User: The target is a DUF7669 domain-containing protein from Methanoculleus.

Target sequence: MVMVTHREILHAARLLVEITGNNEFTPEEIIVVLKCAGSSHPETDIRTEMRRCSVDSPKHHYTTYDYFEDIGRGRYRLIEKGL

Starting nanobody, numbered sequentially like the target: QVQLVESGGGLVQAGGSLRLACIASGRTFSSYVMAWFRQAPGKEREFVAAIGRSGSYAYYGESVKGRFTISRDNAKNTVYLQMNRLKPEDTAVYFCAALRKSGPADNLEDFVPFWGQGTQVTVSS

The predicted pose of the binder on its target:
């Protein structure tokens, strides 16, 4: 099984921000985009990788994954490297 | 209100190429994410590709990634789909769509307020 990549999640987030016109999204919305594009990755893997891409998360990976900020209540936004 | 008209469909041999175009009428083409979907006989409509308002971001379905390229020309109110290395499995009616948030969504189609009428692509073996 190929694990979901940080790039797949970044691209889905960028699409969502473009569609909504608002720099704010949820893991549920990312999951919808990925599944619609043909992803078979488990939802739990997607949620975990989103946390790895969030600068304030304990799971954050500082070298490549500075895409998101957790803004509370299950919502995220794109930051500098994700923009 | 936006009206979308697709063109460029037709019959092509496997391994061949086609370029689809979708011309939008209306005042706000540049404010929409544009997308292509397709529907083969007896199957559900499938997402193909989407492109951001400025053309800077493109997003592809897994079945077409690496073979298809979406692009747009906002001056001509046109979105394109370049389809290379076509396979019989790509046979479908291809629909142009404009995407906009209108509420909670369970599917990318839930973002689509405007659809084109479709253009047939047939890939022979």
């Amino acid at each position: 099984m190929v694990m979901v990549t940080h790039r797949e999640i970044l691209h889905a987030a960028r699409l969502l921000v473009e569609i909504t016109g608002n720099n704010e999204f949820t893991p549920e919305e990312i999951i919808v985009v990925l599944k619609c594009a043909g992803s078979s990755h488990p939802e739990t893997d997607i949620r975990t990788e989103m946390r790895r891409c969030s600068v304030d998360s304990p799971k954050h990976h500082y070298t490549t994954y500075d895409y998101f900020e957790d803004i509370g209540r299950g919502r995220y936004r794109l930051i500098e490297k994700g923009l | 209100q936006v009206q979308l008209v697709e063109s460029g469909g037709g019959l092509v041999q496997a391994g061949g190429s086609l370029r689809l175009a979708c011309i939008a009428s209306g005042r706000t083409f540049s404010s929409y994410v544009m997308a292509w979907f397709r529907q083969a006989p007896g199957k559900e409509r499938e997402f193909v590709a989407a492109i951001g308002r400025s053309g800077s971001y493109a997003y592809y379905g897994e079945s077409v990634k690496g073979r298809f390229t979406i692009s747009r020309d906002n001056a001509k109110n046109t979105v394109y789909l370049q389809m290379n290395r076509l396979k019989p499995e790509d046979t479908a009616v291809y629909f142009c769509a404009a995407l906009r948030k209108s509420g909670p969504a369970d599917n990318l189609e839930d973002f689509v307020p405007f659809w084109g009428q479709g253009t047939q692509v047939t890939v022979s073996s």

Advisor: All structures and binding effects here are model predictions, so experiments might show something different.

User: The first trial is G52I+F111L. The binder's Gly52 in CDR2 grazes target Glu18, and Phe111 in CDR3 packs against target Leu16 and Ile19. How does it compare with the start?

Advisor: It probably underperforms by a wide margin, so the start remains the working design. No reliable pose emerges. Isoleucine may crowd the space near Glu18, or leucine may cover the hydrophobic patch less well than a ring.

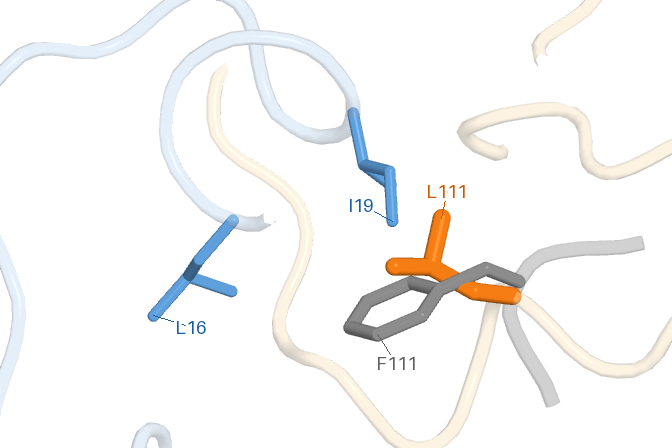
F111L beside target Leu16 and Ile19, with the old side chain gray, the new one orange and target residues blue. Each close-up shows one of several predicted models, with close polar atoms joined by dashes; some don't hold up in repeat predictions, and the text doesn't count them.

User: In V33A+Y59N, the binder's Val33 in CDR1 rests on target Glu18 and Ile19, while Tyr59 in CDR2 spans target His11, Ala12, Leu15, Val33 and Ala37. Does the modelled complex tighten or loosen?

Advisor: It loosens greatly, with no dependable pose, and the pair is dropped. Both mutations remove nonpolar surface, a plausible cause, though their effects cannot be separated.

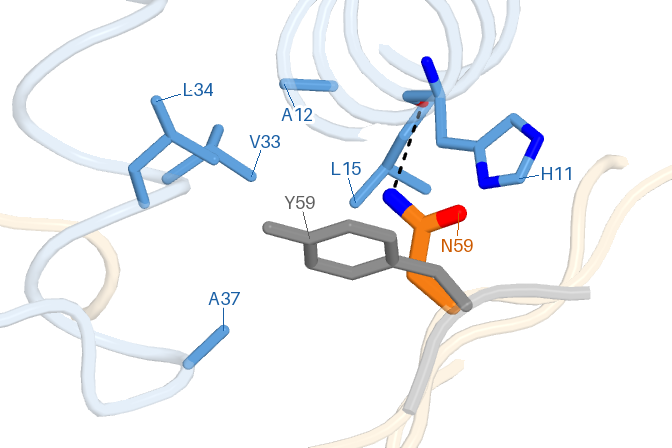
Y59N among target His11, Ala12, Leu15, Val33 and Ala37.

User: G52F+K101G changes Gly52 along with Lys101, a CDR3 residue lying against target Thr20. Better binder or worse?

Advisor: A far worse one, as predicted, and it is set aside. The model cannot place it confidently. Bulk at position 52 is again a suspect, but the lysine changes too.

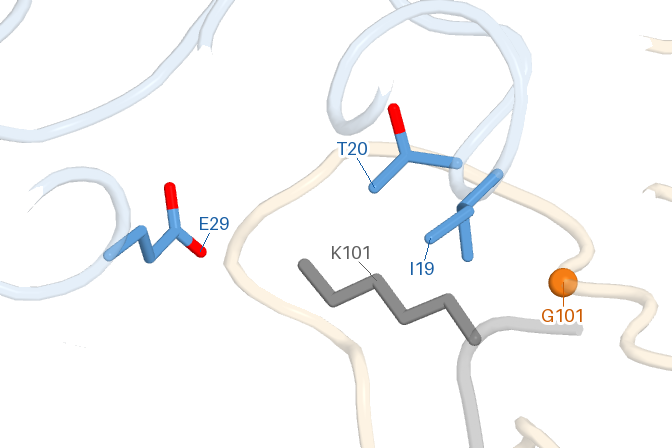
K101G laid onto the earlier pose, near target Ile19, Thr20 and Glu29.

User: Evaluate R100S+N107S, both in CDR3. Arg100 only brushes target Ile19, and Asn107 brushes target Val32 and Cys36.

Advisor: It probably outperforms the start and becomes the working design. The serines keep the same light contacts, which leaves the gain unexplained. Smaller side chains may let the loop settle more easily, but neither mutation can be credited alone.

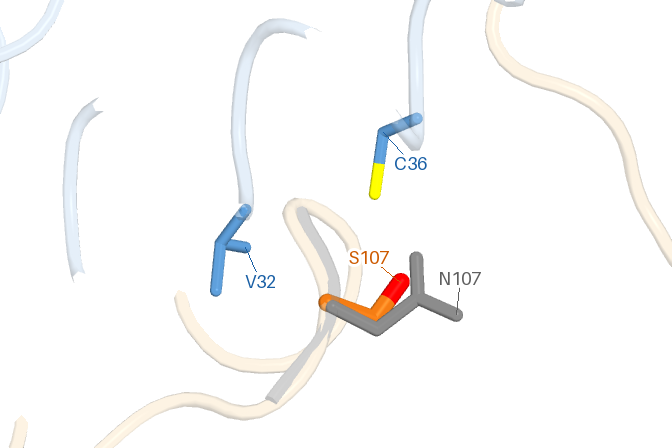
N107S beside target Val32 and Cys36.

User: What does R53H+F111D do to the complex? Arg53 in CDR2 hydrogen-bonds with target Glu18, through backbone atoms on both sides, and Phe111 covers Leu16 and Ile19.

Advisor: The modelled complex loosens sharply, so neither mutation stays. There is no trustworthy pose. Aspartate would press a charge against hydrophobic residues, and histidine may lack arginine's reach.

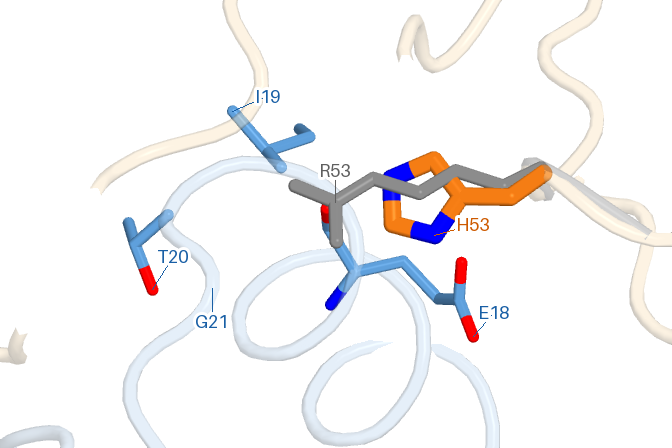
R53H laid onto the earlier pose, near target Glu18, Ile19, Thr20 and Gly21.

User: Does G52S, at the glycine skimming target Glu18, make a better or worse binder?

Advisor: Neither; predicted binding stays comparable, and glycine is retained. Ser52 packs against Glu18 without evident benefit. There seems to be room for a small side chain, though perhaps not for isoleucine or phenylalanine.

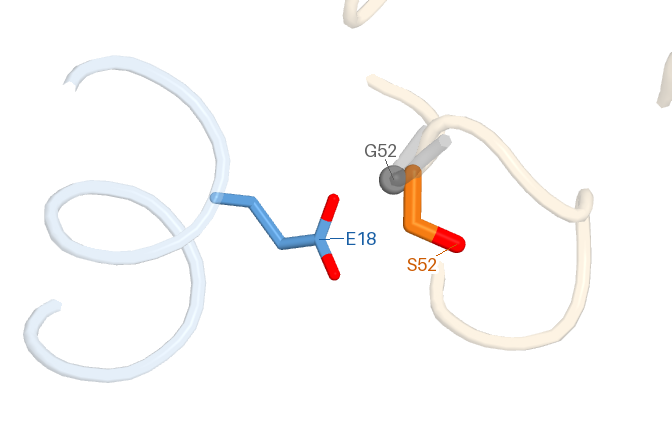
G52S beside target Glu18.

User: How does K101G alone compare with the working design? It removes the lysine resting on target Thr20.

Advisor: It probably outperforms it, and the mutation is carried forward. Gly101 makes only glancing contact with Ile19 and Thr20, so extra packing is not the reason. Glycine may relieve crowding or let the loop bend more favorably. This also points to phenylalanine as the problem in G52F+K101G.

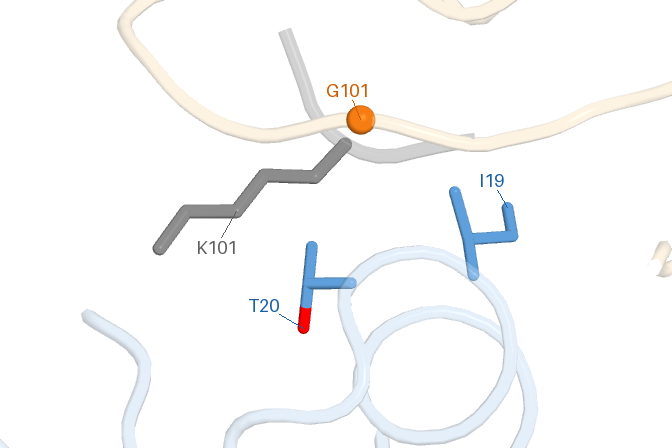
K101G beside target Ile19 and Thr20.

User: S100R+G101K restores the original residues where Ser100 grazes target Ile19 and Gly101 grazes Ile19 and Thr20. Tighter or looser?

Advisor: Looser in the model, so the working design stands. Lys101 packs on Thr20 again, and Arg100 hardly reaches Ile19. Losing the favorable glycine could account for the decline, leaving arginine's share unclear.

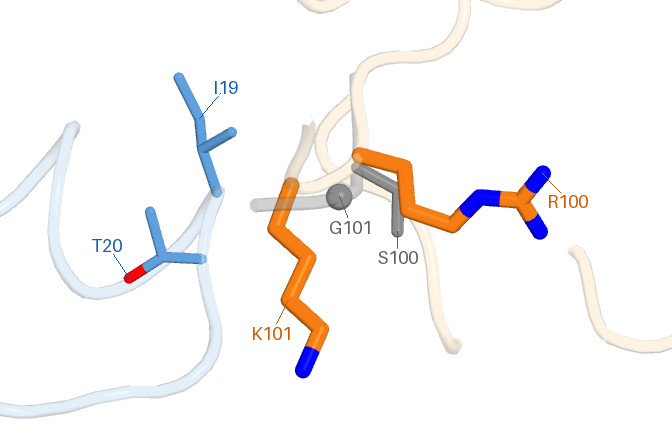
S100R+G101K beside target Ile19 and Thr20.

User: Y59M replaces the ring lying across target His11, Ala12, Leu15, Val33 and Ala37. Is the binder better or worse?

Advisor: It is predicted to be comparable, and tyrosine stays. Met59 keeps Ala12, Leu15 and Val33 but loses His11 and Ala37. Meanwhile the binder's Val33 gains packing on target Leu15, Arg53 packs on target Glu18, and Tyr57 hydrogen-bonds to that glutamate. A flexible hydrophobic chain apparently suffices when its neighbors adjust.

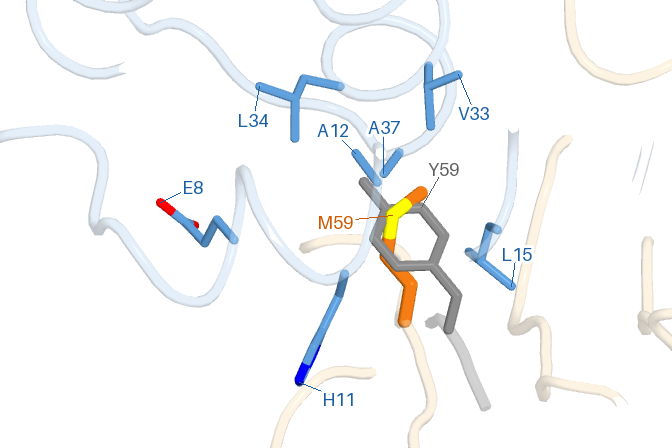
Y59M among target His11, Ala12, Leu15, Val33 and Ala37.

User: Evaluate S100A, where the serine just reaches target Ile19.

Advisor: It probably matches the working design and is not adopted. Alanine makes the same faint contact, suggesting that the hydroxyl contributes little.

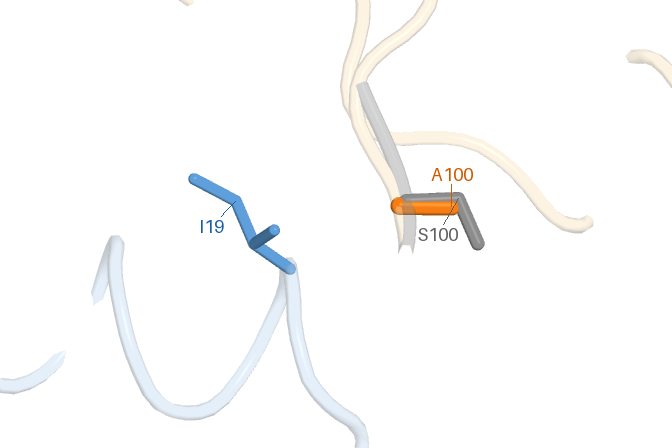
S100A near target Ile19.

User: G52S+F111Y alters the glycine by target Glu18 and the ring on Leu16 and Ile19. Does the complex tighten or loosen?

Advisor: Neither; its modelled strength is about the same, and the working design holds. Ser52 packs on Glu18, and Tyr111 preserves the contacts with Leu16 and Ile19. Keeping an aromatic ring likely makes the added hydroxyl tolerable.

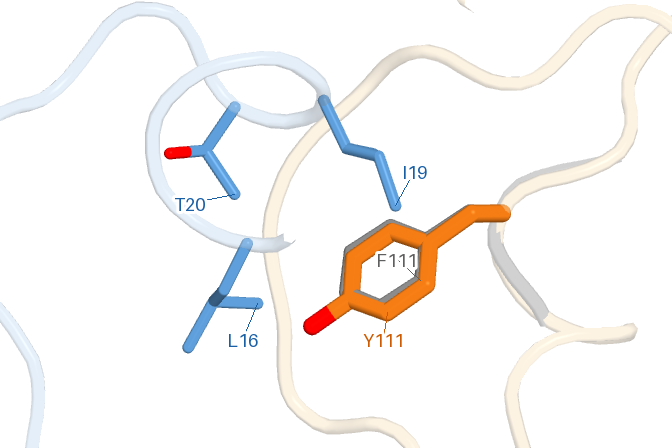
F111Y beside target Leu16, Ile19 and Thr20.

User: Asp106 in CDR3 lightly touches target Val32. Does D106G improve or worsen the binder?

Advisor: Predicted binding stays comparable, so aspartate remains. Glycine still grazes Val32, and the acidic side chain seems dispensable.

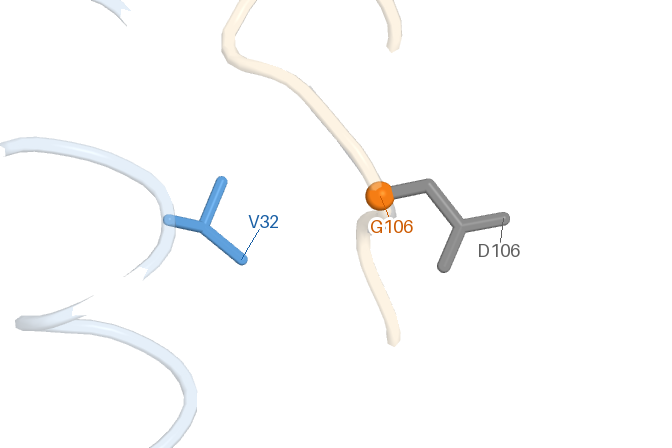
D106G near target Val32.

User: Tyr57 in CDR2 packs against target Arg14 and Glu18. How does Y57R compare?

Advisor: It probably underperforms badly and is discarded. The model finds no convincing pose. Although arginine could pair with Glu18, it may be repelled by Arg14, and it gives up the flat ring that lies against both side chains.

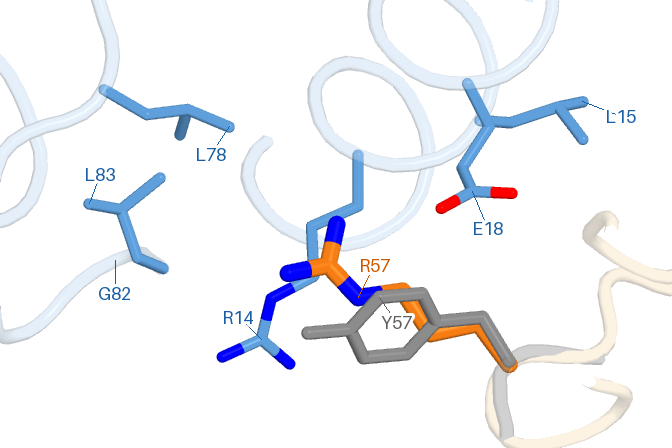
Y57R laid onto the earlier pose, near target Arg14, Leu15 and Glu18.

User: Does D106L, replacing the aspartate at the edge of target Val32, tighten or loosen the complex?

Advisor: Neither, in the model, and it is not kept. Leucine also only skims Val32. With aspartate, glycine and leucine faring alike, this side chain probably points away from the interface.

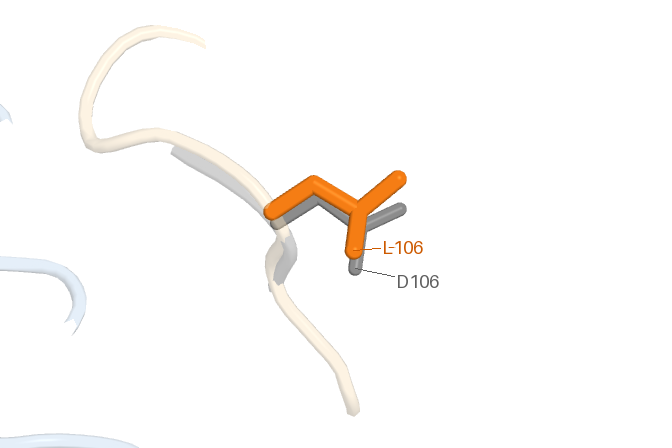
D106L, with no target residue close enough to be drawn.

User: In S100L+L108K, Ser100 brushes target Ile19, and Leu108 in CDR3 packs on target Cys36. Better binder or worse?

Advisor: A much worse one by prediction, so both are dropped. No pose is well supported. Lysine may bring charge into a nonpolar contact, but a poor fit for leucine at 100 cannot be excluded.

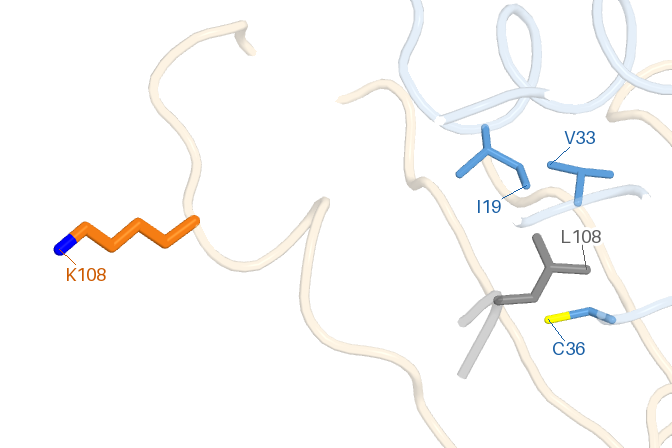
L108K laid onto the earlier pose, near target Ile19, Val33 and Cys36.

User: Evaluate S107F, where the serine sits lightly against target Val32 and Cys36.

Advisor: It probably falls far short of the working design, and serine stays. Phe107 still only grazes those residues, so the contacts do not explain the loss. The large ring may disturb the shape of CDR3.

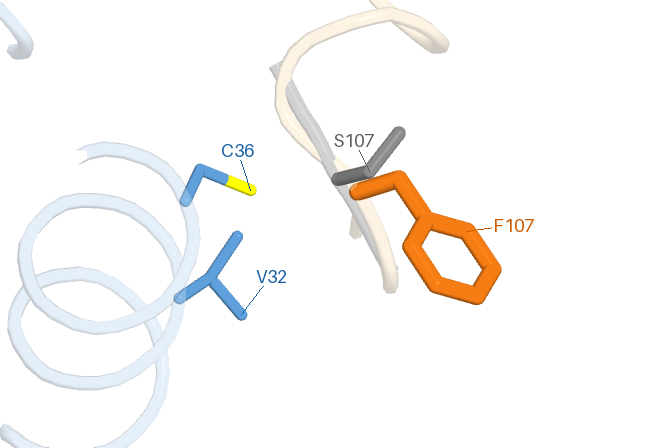
S107F beside target Val32 and Cys36.

User: Y59L+A105M changes the tyrosine over the target's Leu15 patch and Ala105, a CDR3 residue grazing target Val32. Tighter or looser?

Advisor: The modelled strength hardly changes, and the pair is not carried forward. Leu59 keeps only Leu15 and Ala37, while Met105 reaches target Leu16, Glu29, Val32 and Val33. The binder's Val33 gains target Leu15 as Ala50 loses it, and Phe111 loses Leu16. Arg53 trades its hydrogen bond to the Glu18 backbone for packing and a salt bridge with that residue. The gains and losses plausibly cancel.

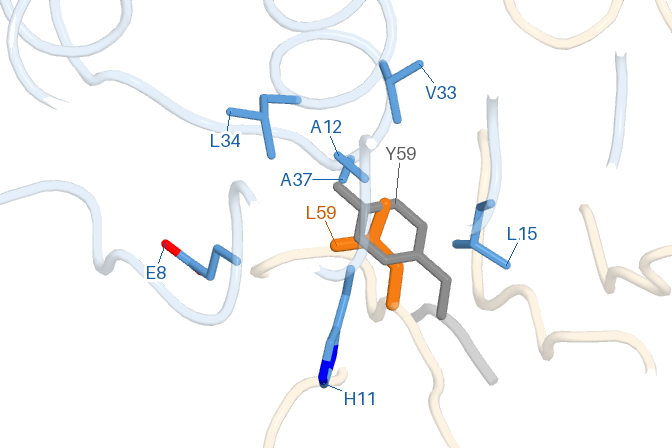
Y59L among target His11, Ala12, Leu15, Val33 and Ala37.

User: Gly101 makes slight contact with target Ile19 and Thr20. Does G101L give a better or worse binder?

Advisor: A far worse predicted binder, so glycine stays. The model settles on no credible pose. Since lysine also trails glycine, this position likely needs minimal bulk or glycine's backbone freedom.

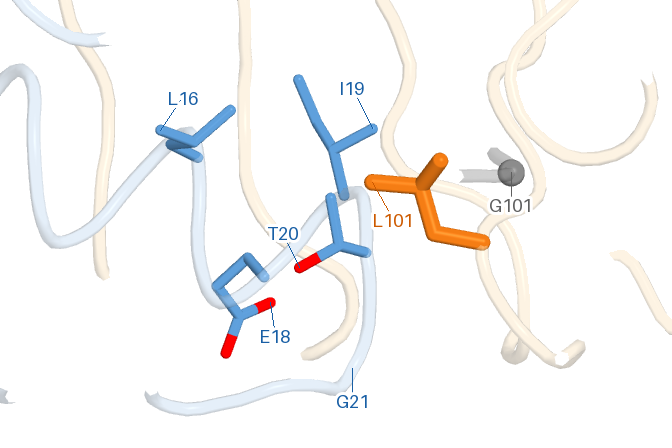
G101L laid onto the earlier pose, near target Leu16, Ile19 and Thr20.

User: Gly103 in CDR3 has no steady contact with the target. How does G103S compare?

Advisor: It probably matches the working design, which is kept. Ser103 hydrogen-bonds to target Glu29, and the binder's Pro104 gains packing on Leu16, Glu29 and Val32, while Ala50 loses target Leu15. Costs such as shedding water or repositioning the loop may offset the new contacts.

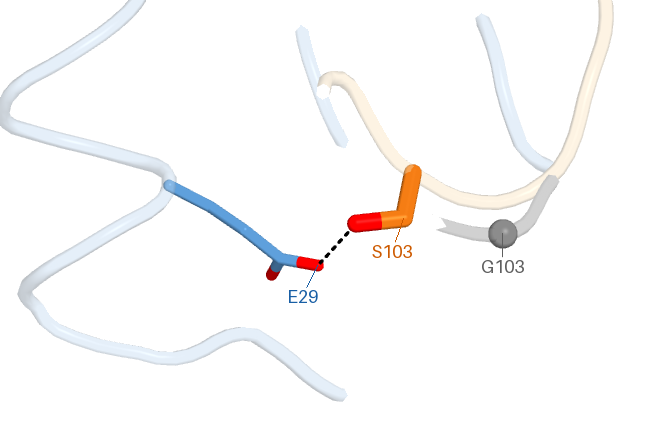
G103S beside target Glu29.

User: Which design is best overall?

Advisor: The one carrying R100S+K101G+N107S. It is predicted to bind far better than the start, with moderate confidence in its interface.

Its sequence is: QVQLVESGGGLVQAGGSLRLACIASGRTFSSYVMAWFRQAPGKEREFVAAIGRSGSYAYYGESVKGRFTISRDNAKNTVYLQMNRLKPEDTAVYFCAALSGSGPADSLEDFVPFWGQGTQVTVSS

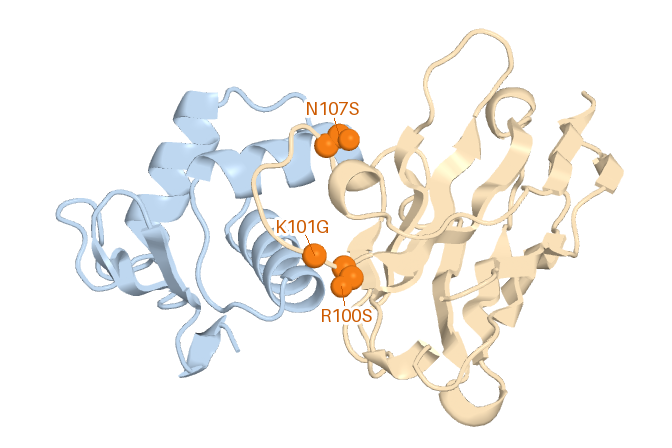
The final complex, with the target pale blue, the binder pale orange and side chains that differ from the start as orange spheres.

User: What does this target want from a binder?

Advisor: The predictions favor nonpolar coverage of its helices. Binder Tyr59 covers the patch around target Leu15, where methionine also serves, as does leucine alongside A105M. Phe111 covers Leu16 and Ile19, with tyrosine tolerated alongside G52S. Binder Val33, Phe47, Ala50, Leu99 and Leu108 add hydrophobic packing, though none is tested alone. Around target Glu18, the favored arrangement has Tyr57's ring and Arg53's hydrogen bonds, while framework Glu62 makes a backbone hydrogen bond with target Ala37.

The predicted gains come from smaller side chains in CDR3: glycine at 101, and serines at 100 and 107 taken together, with alanine equally acceptable at 100. Position 52 suits glycine or serine, and 106 is permissive. The predictions disfavor bulk at 101 and 107 and arginine at 57. On the weaker evidence of paired mutations, they also argue against bulk at 52, charge at 108 or 111, and shrinking the hydrophobic side chains at 33 and 59 together.